# Designing a minibinder for cytochrome c

The target is cytochrome c from Pseudomonadaceae.

Target sequence: MTGVATAVLLLSTAAQAQLKPEEMVETRQAGYQFMSWNMGKIKAQVVDGEESYDQAKVAAAANAIAAIANSGMGSLYSPDTTTAQLGDKTRLKPEFFQNLDEAGRIGREFNTAANQLAKVAAEGDQAAIKKAFGDVGGSCKSCHDKFRAE

Starting binder sequence: SKRLTIRAAMIIFANLLKNAPDEQKEFYKEDFRELVEDNPEVFEEFEDEDGDDEGARLYREVKRLVGQ

Predicted starting complex, target first:
Amino acid sequence: MTGVATAVLLLSTAAQAQLKPEEMVETRQAGYQFMSWNMGKIKAQVVDGEESYDQAKVAAAANAIAAIANSGMGSLYSPDTTTAQLGDKTRLKPEFFQNLDEAGRIGREFNTAANQLAKVAAEGDQAAIKKAFGDVGGSCKSCHDKFRAE
Amino acid sequence: SKRLTIRAAMIIFANLLKNAPDEQKEFYKEDFRELVEDNPEVFEEFEDEDGDDEGARLYREVKRLVGQ
Repeated sequence: MTGVATAVLLLSTAAQAQLKPEEMVETRQAGYQFMSWNMGKIKAQVVDGEESYDQAKVAAAANAIAAIANSGMGSLYSPDTTTAQLGDKTRLKPEFFQNLDEAGRIGREFNTAANQLAKVAAEGDQAAIKKAFGDVGGSCKSCHDKFRAE
Repeated sequence: SKRLTIRAAMIIFANLLKNAPDEQKEFYKEDFRELVEDNPEVFEEFEDEDGDDEGARLYREVKRLVGQ
């Protein structure tokens, strides 16, 4: 009996209410910041060594990141949610929607890396955790470099 | 803002506490308690605000789930 009931199913069914563009931006920024907070916990214990390693705590942080990655974040992106429509309320460049193949590839890389991080964190292999942490960070940077306004 | 970030965290904690396996829920409860301890000013505001404030409503919901 595996307790891997993914948050993806529930978030997918709850996404029927249509958000206004500003609410879509707010929601995705919130998800991103929550992931960043949990990345910081893993970094402190596994990458920097600033805190003693606690496998269960690292695994919970990684699972939270994966839950957000699997939640259907793509549904929070529409052409109405770029700087062209919302100005300073977002940093998402309109080029995102002109380069959907590349945006999609980066998003899939992020999801794969987040799921791998959760898997290796549950197993407790600190070297694998550090690698998967880097892959998650790398996919975030790739998206920012290409699609985020200064 | 810090208030916006904490509101987002509460939405996610509520989902995790409803949907994660029971053994993982204890770690999310611990994480939430840490969030409150680290941000007392924000959560004091949520305690003082009326029932229409979204952050205050979310805080009441997550507290309920943590108490389960």

Every structure and binding outcome here comes from computer prediction, and none has been measured.

## The binder's first two helices

Are A9G and F27W together predicted to make the binder–target association less stable?

Prediction: Yes, it becomes less stable. In the parent, the starting design, A9 on helix 1 rests against target F34, and F27 on helix 2 against target A56 and A60. The variant cannot be placed with confidence. Glycine may loosen the helix, or tryptophan may be too bulky, and the pair does not tell us which.

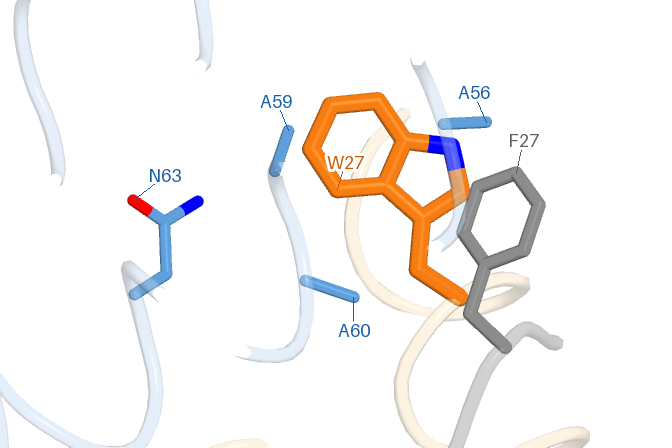
F27W near target A56, A59, A60 and N63, with the old side chain in gray, the new one in orange and target residues in blue. In every panel, a dashed line is a polar contact in that particular model; the discussion ignores those that don't recur across predictions.

Is the L4E variant expected to be a stronger binder than the parent?

Prediction: No, weaker. Binder L4, early in helix 1, lies against target E26, and the variant has no reliable pose. Glutamate probably makes a poor substitute for leucine's nonpolar surface, and it also brings a negative charge toward an acidic neighbour.

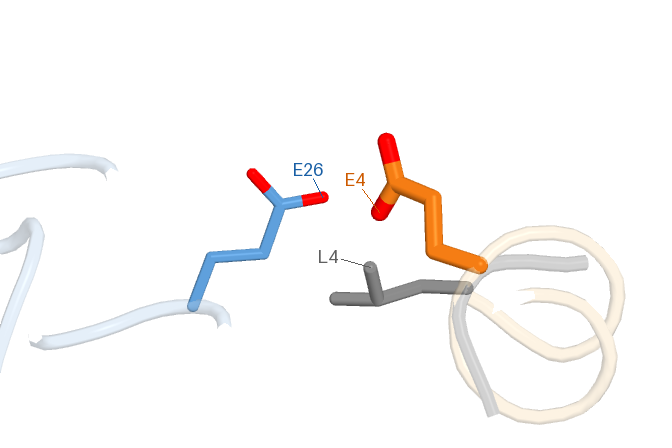
L4E beside target E26, with the variant laid onto the parent's pose.

Is predicted binding better after F13L and Q24L, or not?

Prediction: Better, yes. On helix 1, F13 touched target F34 and W37, while L13 keeps only F34. On helix 2, Q24 gives up a hydrogen bond to target N63, and L24 nestles against target A59, A60 and N63. The binder shifts, and its Y28 now hydrogen-bonds to N63. Leucine plausibly suits this alanine-rich surface, though neither edit can be credited alone. Both carry forward into the new parent.

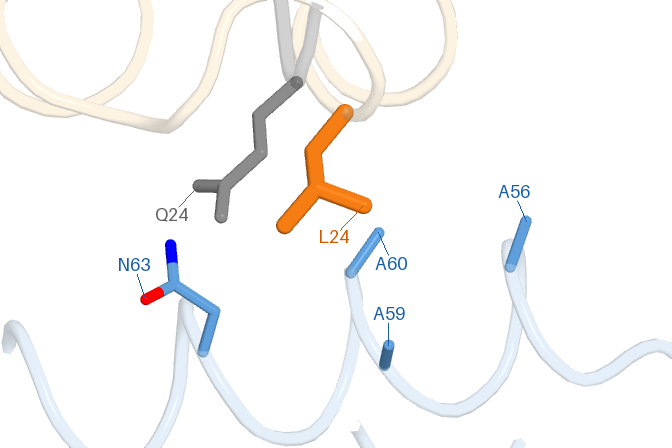
Q24L among target A56, A59, A60 and N63.

What verdict does the prediction give S1D with L16V for binding the target?

Prediction: Unfavourable; binding goes down. Binder S1, in the N-terminal loop, makes a backbone hydrogen bond to target E26, and L16 on helix 1 touches target A64. No dependable pose emerges for the variant. Aspartate may be repelled by E26, or the shorter, branched valine may fit less well than leucine.

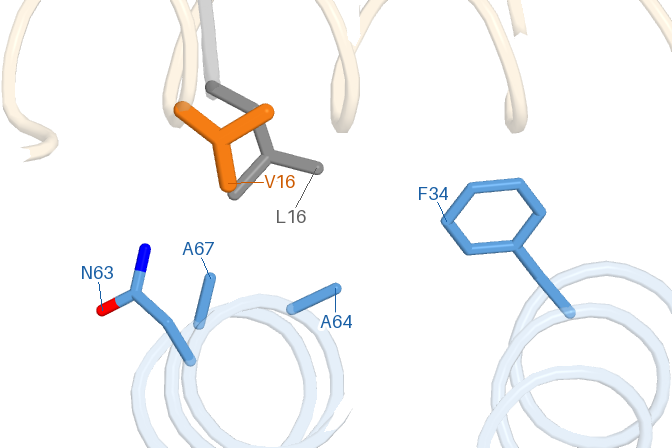
L16V near target F34, N63, A64 and A67.

## Around target F34

Do A9F and I11S, both on helix 1, make the modelled association less stable?

Prediction: No, it becomes far more stable. Binder A9 reached only target F34, whereas F9 spreads across target A30, Q33, F34 and W37. I11 had no lasting contact, and S11 just grazes target L10. The contacts suggest that the new ring fills space beside the target's aromatic residues, although the edits are not tested separately. Both join the parent.

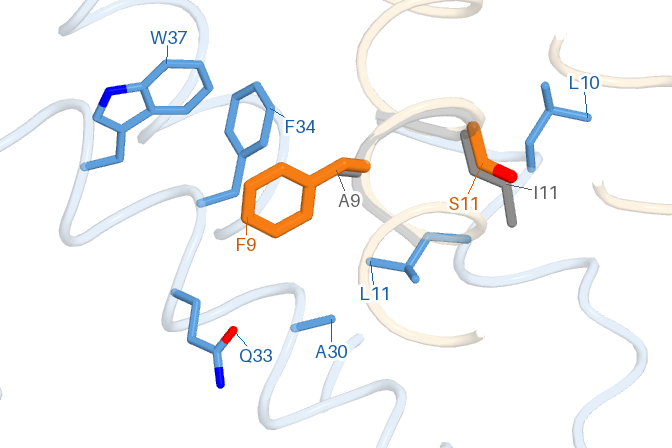
A9F and I11S with target L10, A30, Q33, F34 and W37.

Is the L16F variant a stronger binder than the parent in the prediction?

Prediction: No, much weaker. Binder L16 now sits against target F34 and A64, and with phenylalanine there the pose becomes uncertain. A rigid ring probably crowds the site. Since the variant containing valine also fared worse, leucine's particular shape may matter more than hydrophobicity alone.

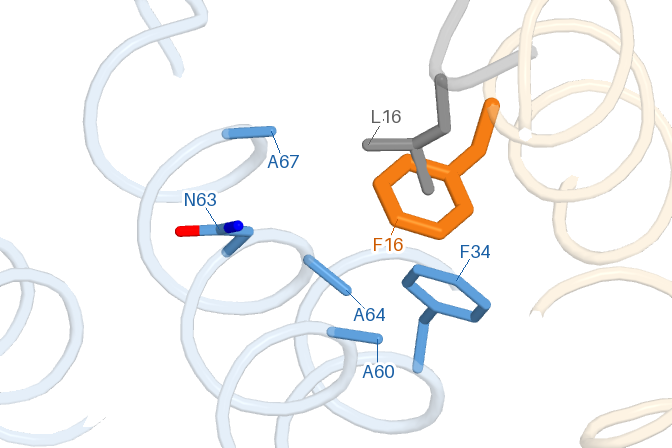
L16F near target F34, A60, N63, A64 and A67.

After F9L and L24Q, is computed binding better, or not?

Prediction: Not. It's far worse. Of the four target residues that F9 covered, L9 retains only F34. Q24 touches target A60 but loses A59 and N63, and the binder moves. Both of its main helices give up packing, which is the likely cause, but their shares cannot be separated.

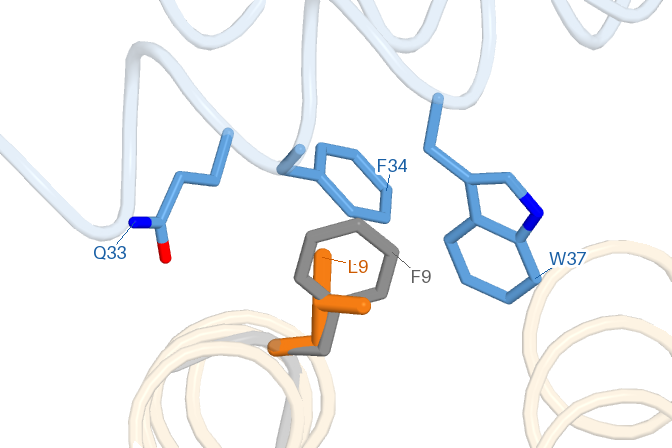
F9L with target Q33, F34 and W37, the parent laid onto the variant's pose.

## The surfaces around target A60 and A30

What is the predicted verdict on S1E with Y28S for binding the target?

Prediction: Strongly unfavourable; binding drops sharply. Binder Y28, on helix 2, leans on target A60 and hydrogen-bonds to both its backbone and target N63. Serine is probably too short to do the same, and E1 adds an acid where S1 bonded to target E26. Either could contribute, and the variant has no trustworthy pose to inspect.

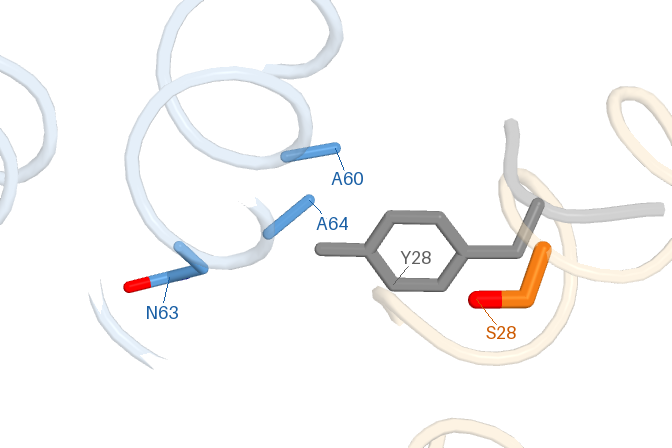
Y28S near target A60, N63 and A64.

Are S11E and L24I expected to destabilize the association?

Prediction: Yes, it becomes far less stable. Binder E11 loses serine's faint touch on target L10. I24 meets target K57 and A60, where leucine met A59, A60 and N63. As the pose shifts, binder F27 leaves target A56 and A60 for K41, while Y28 loses its bond to the A60 backbone and gains one to target N38. Isoleucine branches closer to the backbone than leucine and may reseat helix 2, though S11E could share the blame.

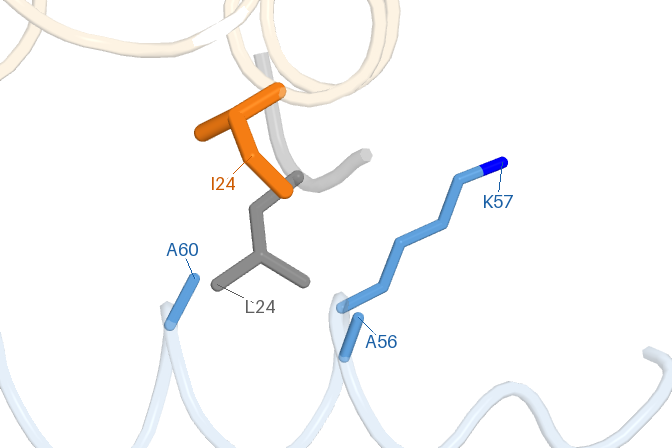
L24I with target A56, K57 and A60, the parent laid onto the variant's pose.

Is the A8G variant predicted to bind more strongly than the parent?

Prediction: No, far more weakly. Binder A8, on helix 1, only brushes target A30, yet the variant has no credible pose. So light a contact hardly explains the drop. Alanine favours helices and glycine does not, so the edit may unsettle the helix right beside F9.

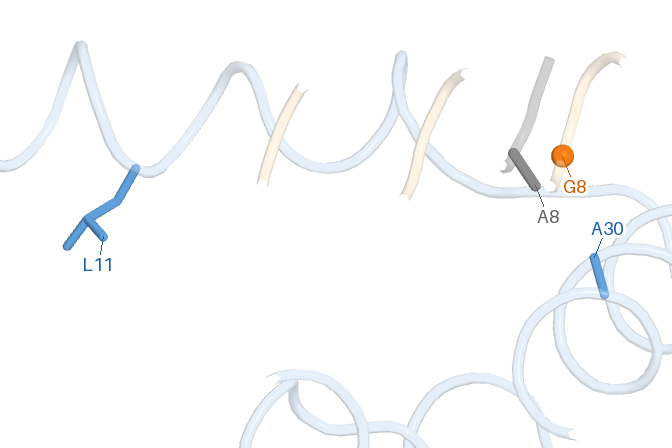
A8G near target L11 and A30.

Is modelled binding better with I12R and F27Q, or not?

Prediction: Not. It's much worse. Binder I12, on helix 1, fits against target F34 and I68, and F27 covers target A56, K57 and A60. The variant finds no convincing placement. Putting charged or polar groups on these largely nonpolar contacts probably costs both packing and hydration, though either edit might dominate.

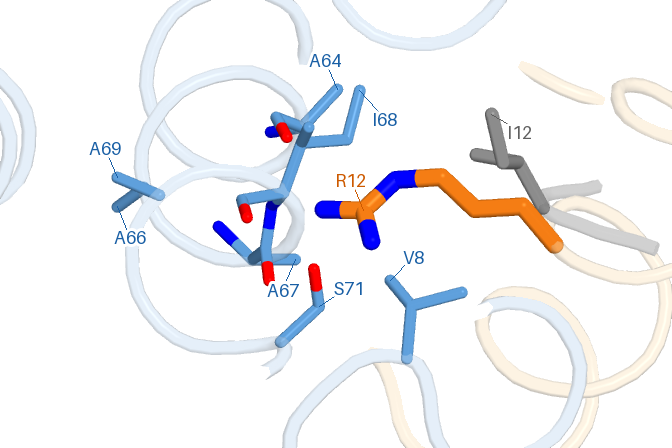
I12R near target V8, A64, A67 and I68, with the variant laid onto the parent's pose.

## Target W37 and the binder's N-terminal end

What verdict would the prediction give E34I for binding the target?

Prediction: Favourable; binding goes up. Binder position 34, on helix 2, touches target W37 both before and after the edit. The partner is unchanged, so the gain probably comes from chemistry: isoleucine offers the indole ring a nonpolar surface with no charge to keep hydrated. E34I is carried forward.

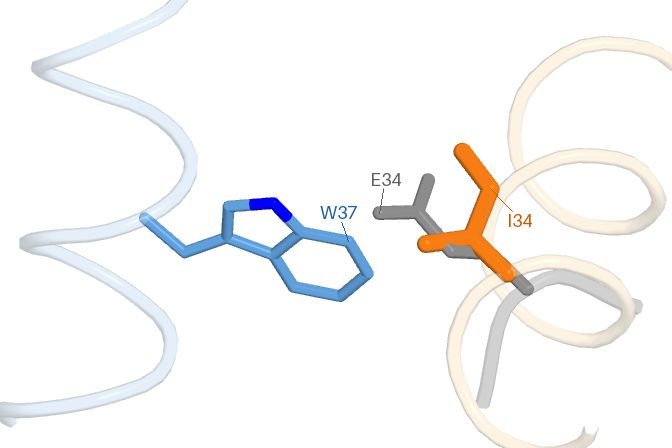
E34I against target W37.

Do T5R and E26P in the binder make the computed association less stable?

Prediction: No, stability is about the same. T5, on helix 1, rests on target A30, while R5 only skims target A30 and Q33. Binder position 26, on helix 2, has no persistent target contact as either glutamate or proline. Arginine appears to find no useful partner, and the parent is kept.

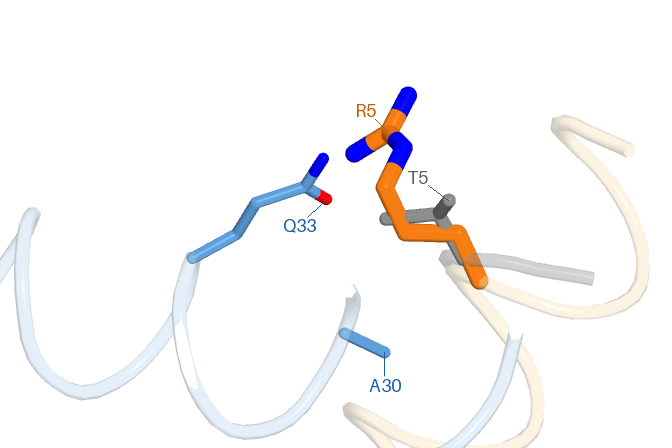
T5R near target A30 and Q33.

Is the L4Q variant modelled as a stronger binder than the parent?

Prediction: No, much weaker. Binder L4 lies along target E23 and E26. Q4 trades that packing for a hydrogen bond to E26, and binder I34 also loses touch with target W37. Glutamine is neutral, so charge repulsion cannot be the whole problem at position 4. Leucine's packing, perhaps against the carbon stems of the glutamates, seems worth more than the new bond.

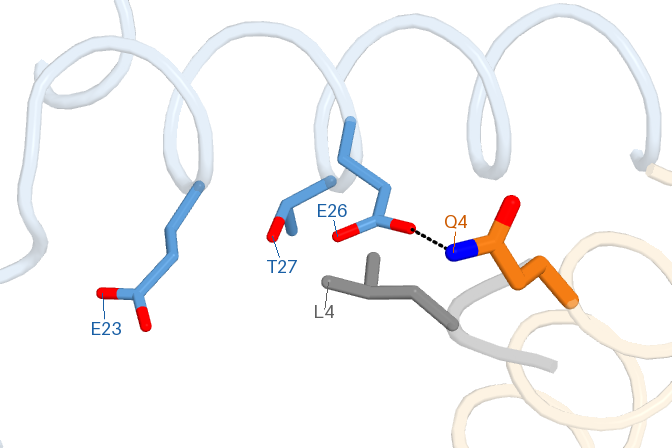
L4Q with target E23, E26 and T27.

Is binding expected to be better after L4E and T5R, or not?

Prediction: Not. It's worse. Binder E4 still touches target E26, but loses E23 and brings like charges close together. R5 again makes only glancing contact with target A30 and Q33, in place of threonine's packing on A30. Binder N15 gains a contact with target L9, which is not enough. The result fits the earlier cost of L4E alone, though T5R may contribute.

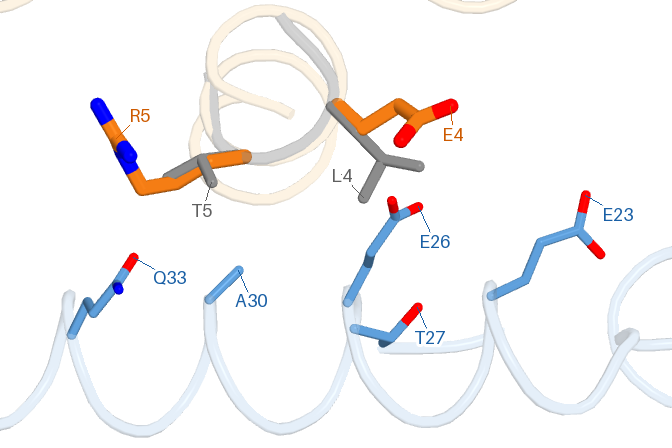
L4E and T5R with target E23, E26, T27, A30 and Q33.

How does the prediction judge T5R with V62A for binding the target?

Prediction: Unfavourable; binding goes down. R5 once more replaces threonine's packing on target A30 with a light touch on A30 and Q33. Binder position 62, on helix 4, has no steady target contact before or after. The contacts do not explain why this pair loses ground when T5R with E26P did not. The smaller alanine might weaken the binder's own fold.

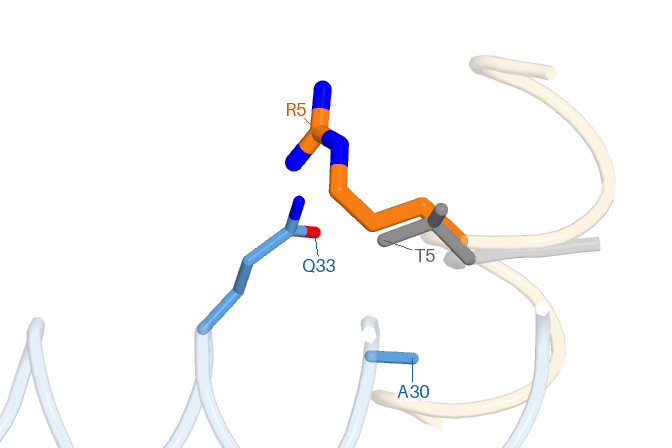
T5R beside target A30 and Q33.

Are L4D and L24Q predicted to make the association less stable?

Prediction: Yes, it becomes less stable. Binder D4 keeps neither of leucine's contacts with target E23 and E26, and T5 comes away from target A30. Q24 touches target A60 and hydrogen-bonds to N63, but no longer reaches A59. The new bond apparently cannot make up for the packing lost at the two sites.

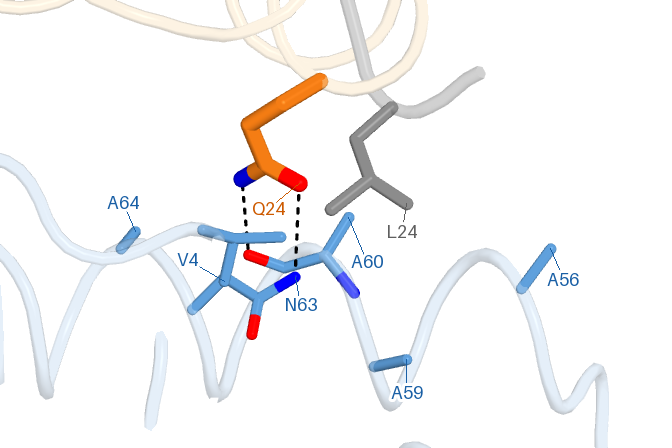
L24Q with target A56, A59, A60, N63 and A64.

## The whole interface

The best design is the one made by E34I, which also carries A9F, I11S, F13L and Q24L. It is predicted to bind far better than the starting design, with a confidently modelled interface.

Final binder sequence: SKRLTIRAFMSILANLLKNAPDELKEFYKEDFRILVEDNPEVFEEFEDEDGDDEGARLYREVKRLVGQ

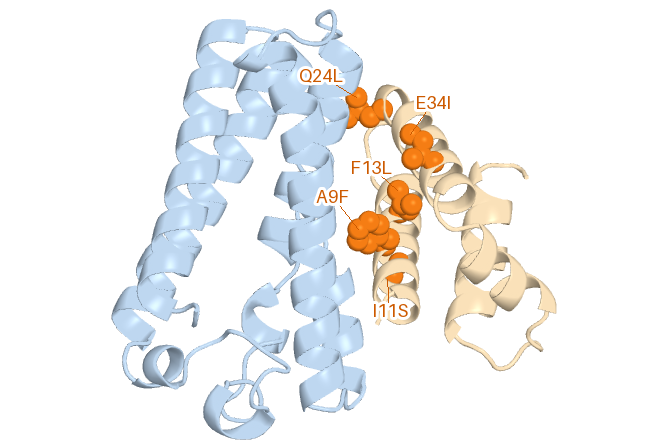
The final complex, with the target in pale blue, the binder in pale orange and the side chains that differ from the start as orange spheres.

What does this target want from a binder?

The predictions favour well-fitted nonpolar side chains on two helices. On binder helix 1, they favour an aromatic F9 across target A30, Q33, F34 and W37, with aliphatic I12, L13 and L16 gathered around target F34. Position 4 does best as leucine, even though it faces the acidic target residues E23 and E26.

On binder helix 2, they favour L24 and F27 over the alanine-rich stretch from target A56 to A60, and nonpolar I34 against target W37. Polar contacts accompany this packing: binder Y28 bonds to target N63 and the A60 backbone, and binder D31 forms a salt bridge with target K41, although D31 was never varied.

The clearest things to avoid, each tested alone, are glutamate or glutamine at binder position 4, glycine at 8 and phenylalanine at 16. Paired edits also argue, less directly, against shrinking F9 or Y28, making I12 or F27 polar, replacing L24 with glutamine or isoleucine, and putting an acid at position 1. Across these variants, predicted binding tends to suffer when close nonpolar packing is given up, even in exchange for a hydrogen bond.